The target is a DUF370 domain-containing protein from Chloroflexota, and the sequence shown may be one domain of it. The binder is a minibinder of 89 residues.

Target sequence: MSSELIHVGFDNYLTLDRVLAVASPASAPMKRMVQRAKEQHRAIDLTSGRRTKAVVVMQEEWVTLIAITPETFHSRVSSMKHAAAD

Starting design: SDEEEEEEEEEEEERNGLYFMFIFLKSDLDDVSIRDLKMLLKLLKDFLEDVEESPGSGSPEYRKMIRRLKKMIKELEEEIEEKEREENQ

Computed backbone of the complex, before any changes:
């Protein structure tokens, strides 16, 4: 079994095996989830200091912050699933 | 200057939650634990409540978002119900 890696910008990569969803960081519920995750030491910052454009919701209340949009992340995930089928 | 002001307005709109995109990346929720499903359900219900109470909730764009959120919530509720039945057998 191999871990599939998604490029999330600025030479950062994220494995998909624990990913549940991706969302915009802008809503109040997402801001609360991110803040709670930071307080619990369950937030991973993969933005390289750039503006957070998406929050990746992961298993067990982990979140990962990335500097590409939810749509871009989803598109890359979809493309990787098609390539892996080959 | 003017360019800097435009960038601040765009960031403020994003921070104020005028745009929401929530995408499930699991095609099969069977592999997701009941605890994680309930976490996602609470998140979506909180977001739906915020959107429905928004001043713009009657707009076509907000109505489309509300319909999408309700569909996603229904899918999560159905999966949770199925998993709870399996645990009770």
């Amino acid at each position: 079994m191999s871990s599939e890696l998604i490029h999330v910008g600025f030479d950062n990569y994220l494995t998909l095996d624990r990913v549940l969803a991706v969302a915009s960081p802008a809503s109040a519920p997402m801001k609360r989830m991110v803040q709670r995750a930071k307080e619990q030491h369950r937030a991973i910052d993969l933005t390289s200091g750039r503006r957070t454009k998406a929050v990746v919701v992961m298993q067990e209340e982990w979140v990962t912050l990335i500097a590409i949009t939810p749509e871009t992340f989803h598109s890359r995930v979809s493309s990787m699933k098609h390539a892996a089928a080959d | 200057s003017d360019e800097e002001e435009e960038e601040e307005e765009e960031e403020e709109e994003e921070r104020n939650g005028l745009y929401f995109m929530f995408i499930f990346l699991k095609s099969d929720l069977d592999d997701v634990s009941i605890r994680d499903l309930k976490m996602l359900l609470k998140l979506l219900k909180d977001f739906l409540e915020d959107v429905e109470e928004s001043p713009g909730s009657g707009s076509p764009e907000y109505r489309k978002m509300i319909r999408r959120l309700k569909k996603m919530i229904k899918e999560l509720e159905e999966e949770i119900e199925e998993k709870e039945r399996e645990e009770n057998q």

The starting design meets the target along three stretches. On its first helix, E14 forms a salt bridge with the target's R51. Next, a strand and its flanking loops run beside the target's strand: I23 and L25 pair backbone to backbone with the target's V22 and L20, while their side chains rest against a mostly apolar surface that includes V22, P70, F73 and H74. Finally, the second helix lays V57 and M33 of the target under M39, L20 under L40, and P29, M30 and M33 under L43. At its edges, D36 bonds to the backbone of the target's E60, and D46 forms a salt bridge with R32.

Every structure here, and every effect on binding, is an estimate from computer modelling; none has been tested by experiment. In what follows, each candidate is compared with the template, the best design so far.

Would L25N, L43E and F47W together leave the binder binding the target any differently from the template? Yes, more weakly, by prediction. In the template, the binder's L25 sits among the target's V19, A21, V22, F73 and H74; N25 keeps only a slight contact with K81. E43 still reaches M33 but loses P29 and M30, and W47 trades S27 and P29 for A23 and M30. The whole pose shifts, and I23 loses its backbone pairing with V22. A likely reason is that polar N25 and charged E43 suit an apolar surface poorly, though the three mutations cannot be separated. The template stays as it was.

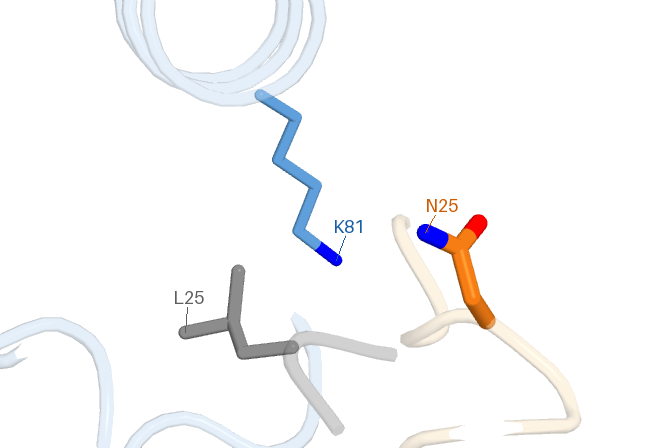
Close-up of L25N, with the old binder laid onto the new pose: old side chain gray, new one orange, and the target's K81 blue. In every panel, a dashed line is a polar contact in that particular model; a bond that most other predictions lack is treated as absent in the text.

Evaluate the effect of E14D, F20W and L43R on the affinity of the binder for the target. Affinity is predicted to fall sharply. In the template, E14 pairs with the target's R51, F20 makes slight contact with S24 and S27, and L43 rests on P29, M30 and M33. For the candidate, the model settles on no reliable placement, so its new contacts cannot be read. Placing a positive charge at 43, close to the target's own R32, may contribute, but the mutations came together and none can be singled out. The template is unchanged.

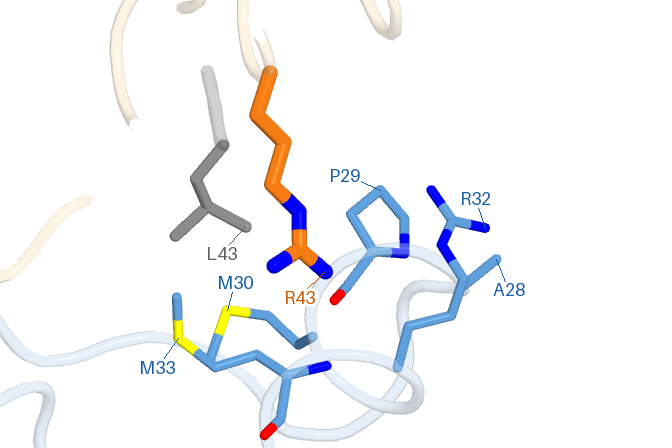
Close-up of L43R, with the variant laid onto the earlier design's pose, near the target's A28, P29, M30, R32 and M33.

I would be grateful to learn whether the F24L variant is expected to keep, gain or lose binding to the target. It is likely to gain binding. The contacts do not explain why: F24 only grazes the target's L20 and A21, and L24 does the same, while the neighbouring L25 even gives up its contact with V19. The cause may lie within the binder itself, but that is a guess. L24 is carried forward into the template.

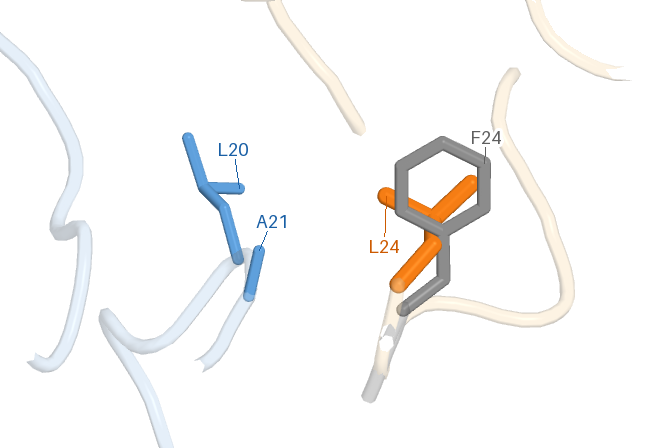
Close-up of F24L beside the target's L20 and A21.

Would E9Y, L25E and D50E make the new template bind any differently? No, essentially no differently, according to the prediction. Y9 loses the contact and salt bridge that E9 had with the target's R51. E25 gives up its apolar neighbours and the backbone pairing with L20, but forms a salt bridge with K81. E50 leaves P29 for S27 and the backbone of A28. The pose shifts too, with Y19 taking up backbone bonds to S24 as M21 loses its own. Perhaps the new charge pairing at K81 offsets some of what is lost. None of these mutations is kept.

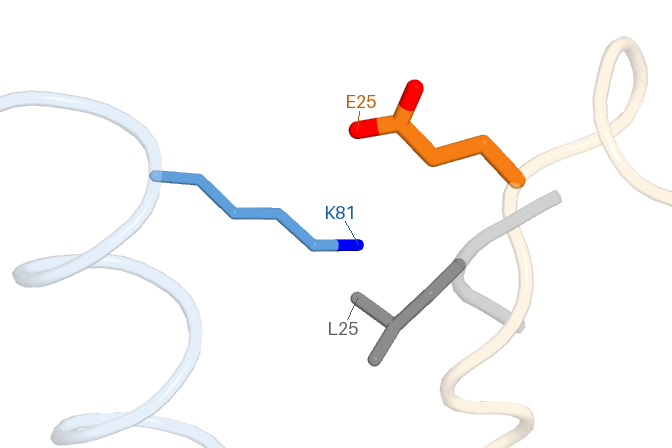
Close-up of L25E, with the old binder laid onto the new pose, near the target's K81.

Evaluate the effect of M39L on affinity. Affinity is predicted to decrease. M39 lies on the second helix against the target's M33 and V57; L39 keeps M33, loses V57 and touches E61 instead. Nearby, L43 loses M30 and F47 loses P29. Both side chains are apolar, so the difference is probably one of shape: the shorter, branched leucine seems to fill this spot less well than the long methionine. M39 stays in the template.

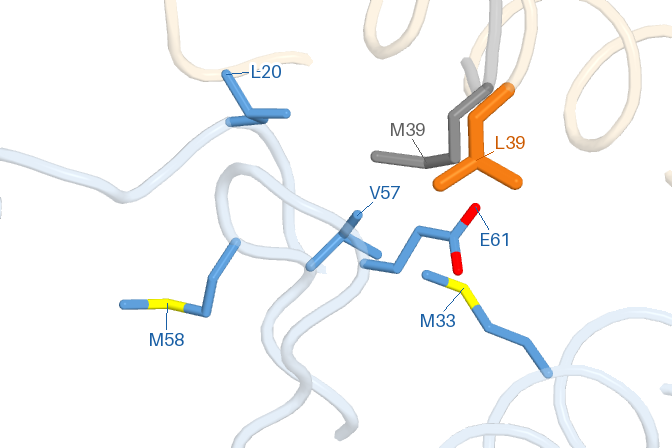
Close-up of M39L near the target's L20, M33, V57, M58 and E61.

Is the L40A variant expected to keep, gain or lose binding? It is likely to lose much of it. L40 covers the target's L20 from the second helix, whereas A40 has no lasting contact with the target. The pose shifts, and F47 picks up A23. Since this is the only mutation, the large predicted loss belongs to it; the simplest inference is that alanine is too small to cover L20. The template keeps L40.

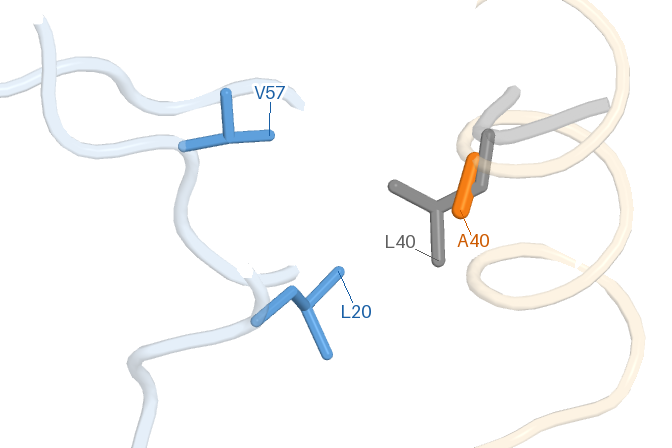
Close-up of L40A near the target's L20 and V57.

Would V32R, D36P and D46E together change how the template binds? Yes, far more weakly, by prediction. V32 rests on the target's L20; D36 touches L20 and Q59 and bonds to the backbone of E60; D46 lies against P29 and pairs with R32. The candidate has no dependable modelled placement, so what replaces these contacts is unknown. Proline cannot offer the charged side chain with which D36 reaches E60, which may matter, but the loss cannot be divided among the three. The template is unchanged.

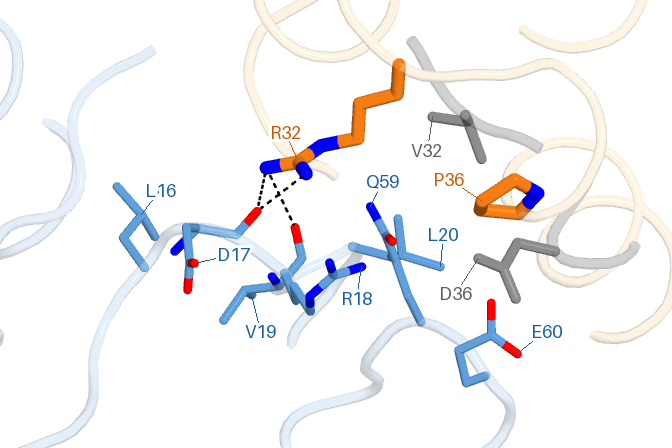
Close-up of V32R and D36P near the target's L16, D17, R18, V19, L20, Q59 and E60.

Evaluate the effect of Y19K with S27D. Affinity is predicted to increase. Y19 sits against the target's A26 and S27, and K19 keeps only A26. At the other end of the loop, S27 of the binder has no steady partner, while D27 forms a salt bridge with the target's K81. F20 also gains contact with the target's S27. The new pairing of opposite charges is a plausible source of the gain, though the two mutations were not tried apart. Both K19 and D27 join the template.

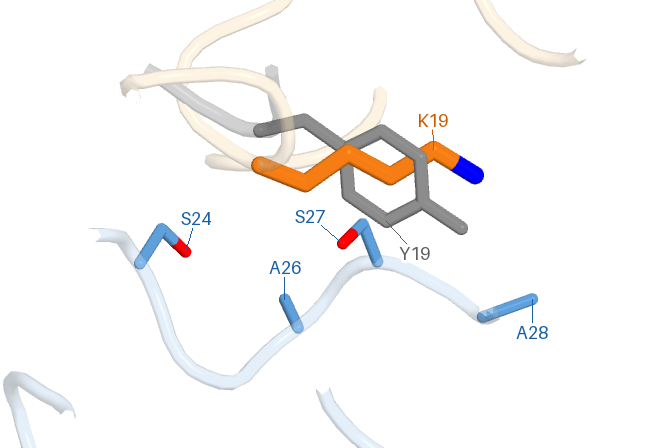
Close-up of Y19K near the target's S24, A26, S27 and A28.

Are I23Y and L25I, made together, expected to keep, gain or lose binding? They are likely to keep it. Y23 retains the backbone pairing with the target's V22 and the contacts with V22, P70 and H74, and adds E71. I25 holds every contact that L25 had. Tyrosine is larger but still has an aromatic face to lay on this surface, which may be why it is tolerated. The template keeps I23 and L25.

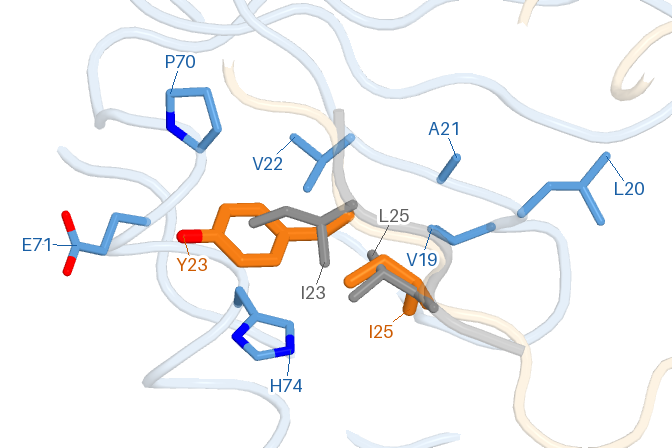
Close-up of L25I and I23Y near the target's V19, L20, A21, V22, P70, E71 and H74.

Would adding F22V to that same pair, I23Y and L25I, make a difference from the template? No discernible one is predicted. V22 of the binder keeps the target's A23 but gives up A21, as expected of a smaller side chain. Y23 and I25 behave as before. M21 loses P70 and E71, while D27 now also rests on K81. Gains and losses appear to balance, and the template again stays put.

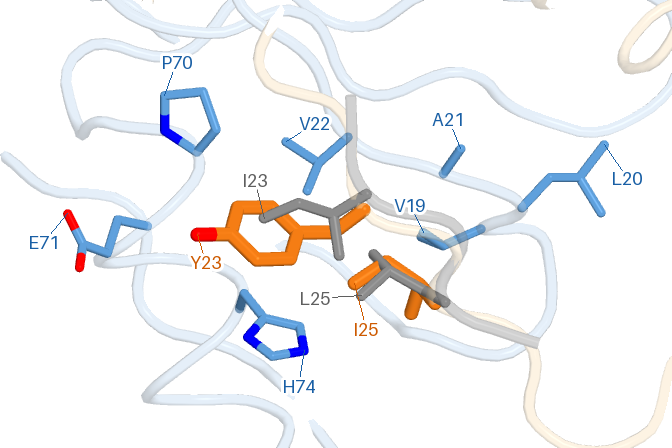
Close-up of L25I and I23Y, from the candidate that also carries F22V, near the target's V19, L20, A21, V22, P70, E71 and H74.

Evaluate the effect of E9M, F22L and F47E. No discernible effect on affinity is predicted. M9 has no steady contact, where E9 had only a slight one with the target's R51, and E14 now pairs with R51. L22 keeps A23 and loses A21. E47 still touches P29 and bonds to S27, but leaves M30. A polar side chain at 47 can evidently find a partner in the model, which may help to make up for the lost aromatic ring. One drawback is that E13 comes near E71, a like charge. None of the three is adopted.

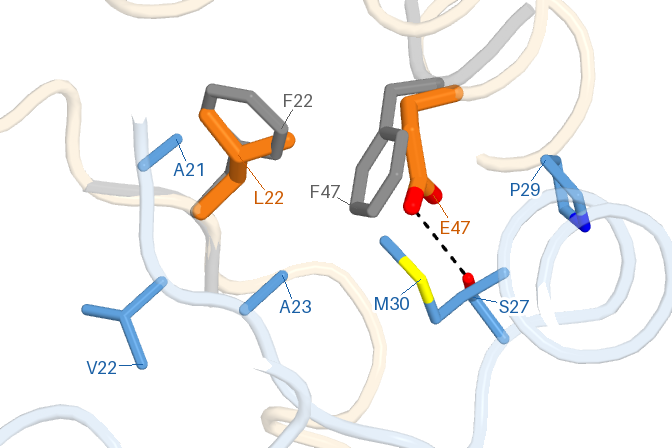
Close-up of F47E and F22L near the target's A21, V22, A23, S27, P29 and M30.

Is the candidate with I23Y and K26V likely to keep, gain or lose binding? Likely to keep it. Y23 once more holds V22, P70 and H74 and reaches E71. V26 rests on the target's L20 just as K26 did, which suggests that the lysine's charge does little here. D27 adds contact with K81. The template is unchanged.

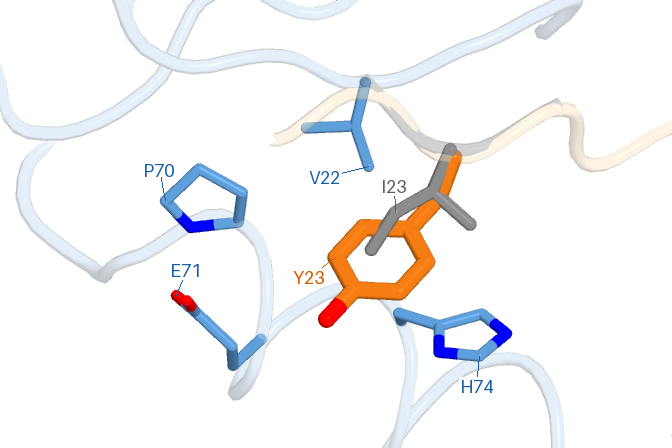
Close-up of I23Y near the target's V22, P70, E71 and H74.

Would L18A and F47A leave binding as it is in the template? No, the candidate is predicted to bind more weakly. L18 only brushes the target's S24 and E71, and A18 loses even that. F47 covers S27, P29 and M30, while A47 just grazes P29. K19 also drops A26. The loss fits the removal of apolar bulk at two places, but how much each contributes is unknown. Both original residues stay.

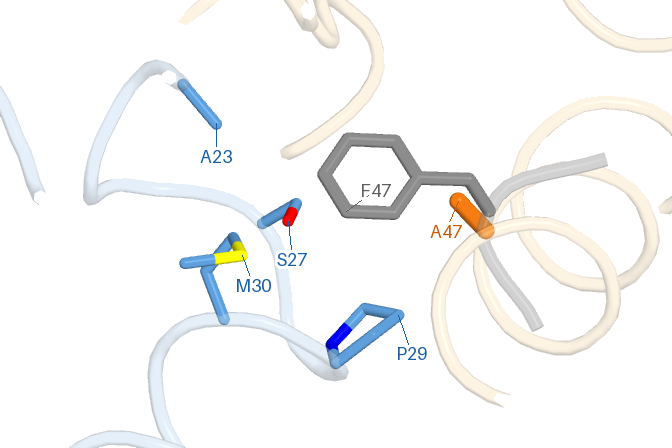
Close-up of F47A near the target's A23, S27, P29 and M30.

Evaluate the effect of L25I, K26V and F47S on affinity. Affinity is predicted to increase. I25 repeats all of L25's contacts. V26 exchanges side-chain contact with the target's L20 for a backbone pairing with it. S47 barely meets P29, having lost S27 and M30, while L43 moves from P29 onto V57 and K19 gains a backbone pairing with S27. The contacts do not show which mutation brings the gain; at least the lost ring at 47 does not prevent it. I25, V26 and S47 all enter the template.

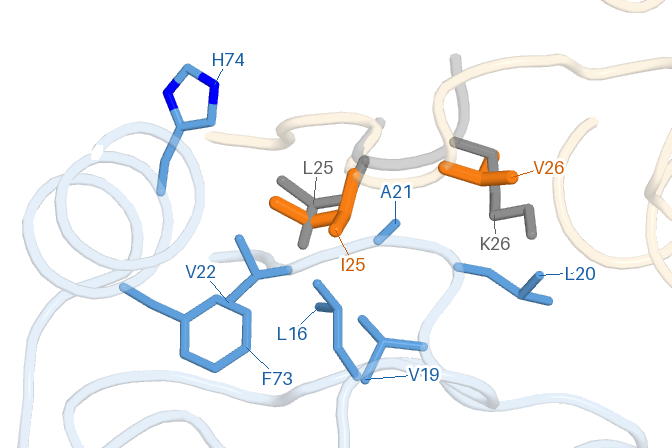
Close-up of L25I and K26V near the target's L16, V19, L20, A21, V22, F73 and H74.

Is the variant with I23S and I25Q expected to keep, gain or lose binding? It is likely to lose binding. S23 keeps the backbone pairing with the target's V22 and bonds to H74, but no longer rests on V22 or P70. Q25 keeps most of its apolar neighbours and its backbone bonds, and also bonds to H74. Elsewhere, E9 loses its salt bridge with R51, and K19 its backbone bonds to S24 and S27. New hydrogen bonds seem not to repay the apolar contact given up, though the two mutations remain entangled. I23 and I25 stay.

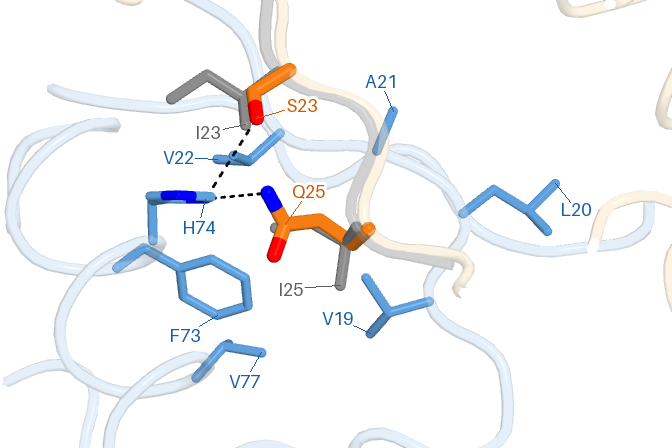
Close-up of I25Q and I23S near the target's V19, L20, A21, V22, F73, H74 and V77.

Would D50E alone alter binding to the target? Essentially not, by prediction. D50 lies against the target's P29; the longer E50 reaches A28 instead, touching it and bonding to its backbone. L43 regains P29, and F20 regains S27. The charge is the same and one small contact replaces another, which may be why little changes. D50 remains.

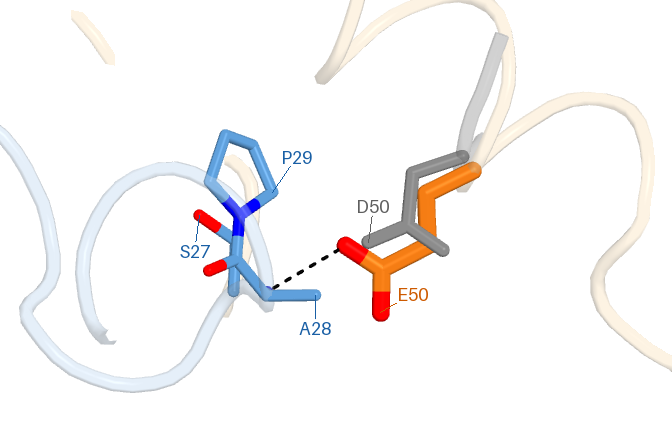
Close-up of D50E near the target's S27, A28 and P29.

The template now stands as the best design overall, carrying Y19K, F24L, L25I, K26V, S27D and F47S, and it is predicted to bind far more strongly than the starting design.

Final design: SDEEEEEEEEEEEERNGLKFMFILIVDDLDDVSIRDLKMLLKLLKDSLEDVEESPGSGSPEYRKMIRRLKKMIKELEEEIEEKEREENQ

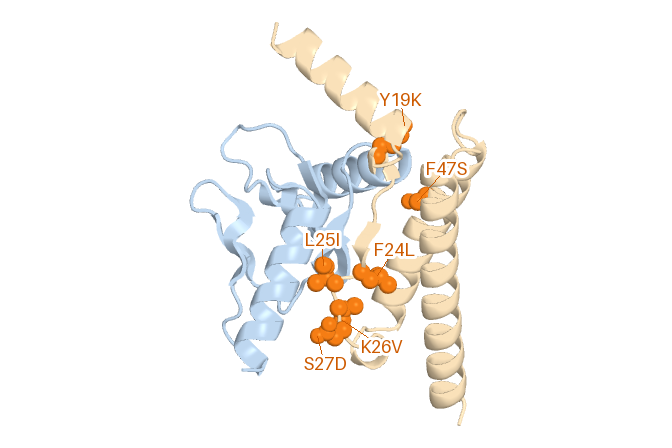
The whole final complex, with the target pale blue, the binder pale orange, and the side chains that differ from the start shown as orange spheres.

What, then, does this target want from a binder? The predictions favor an apolar core on the second helix. Position 40 needs a large apolar side chain over the target's L20, since alanine alone costs a great deal. Position 39 favors methionine over leucine against M33 and V57. Leucine at 43 is best kept, as glutamate and arginine appeared there only in losing combinations.

Along the strand, position 23 favors isoleucine, with tyrosine tolerated; serine appeared in a losing pair. Position 25 suits leucine or isoleucine. Asparagine and glutamine both came with losses, while glutamate held even in one combination, perhaps through K81. Position 22 accepts smaller apolar residues in mixed company. An acid at 27, facing K81, looks favorable, though it arrived together with K19.

At the edges, position 50 takes either acid, and 47 does not require an aromatic ring: serine was part of a gain, while tryptophan and alanine were each part of a loss. The salt bridge from E9 to R51 seems dispensable. V32, D36 and D46 are prudent to keep, since changing them together was predicted to be very costly, though which one matters most is unresolved. Above all, the predictions advise against shrinking the side chain over L20, and suggest caution about placing polar or charged groups on the apolar surface without a partner for them.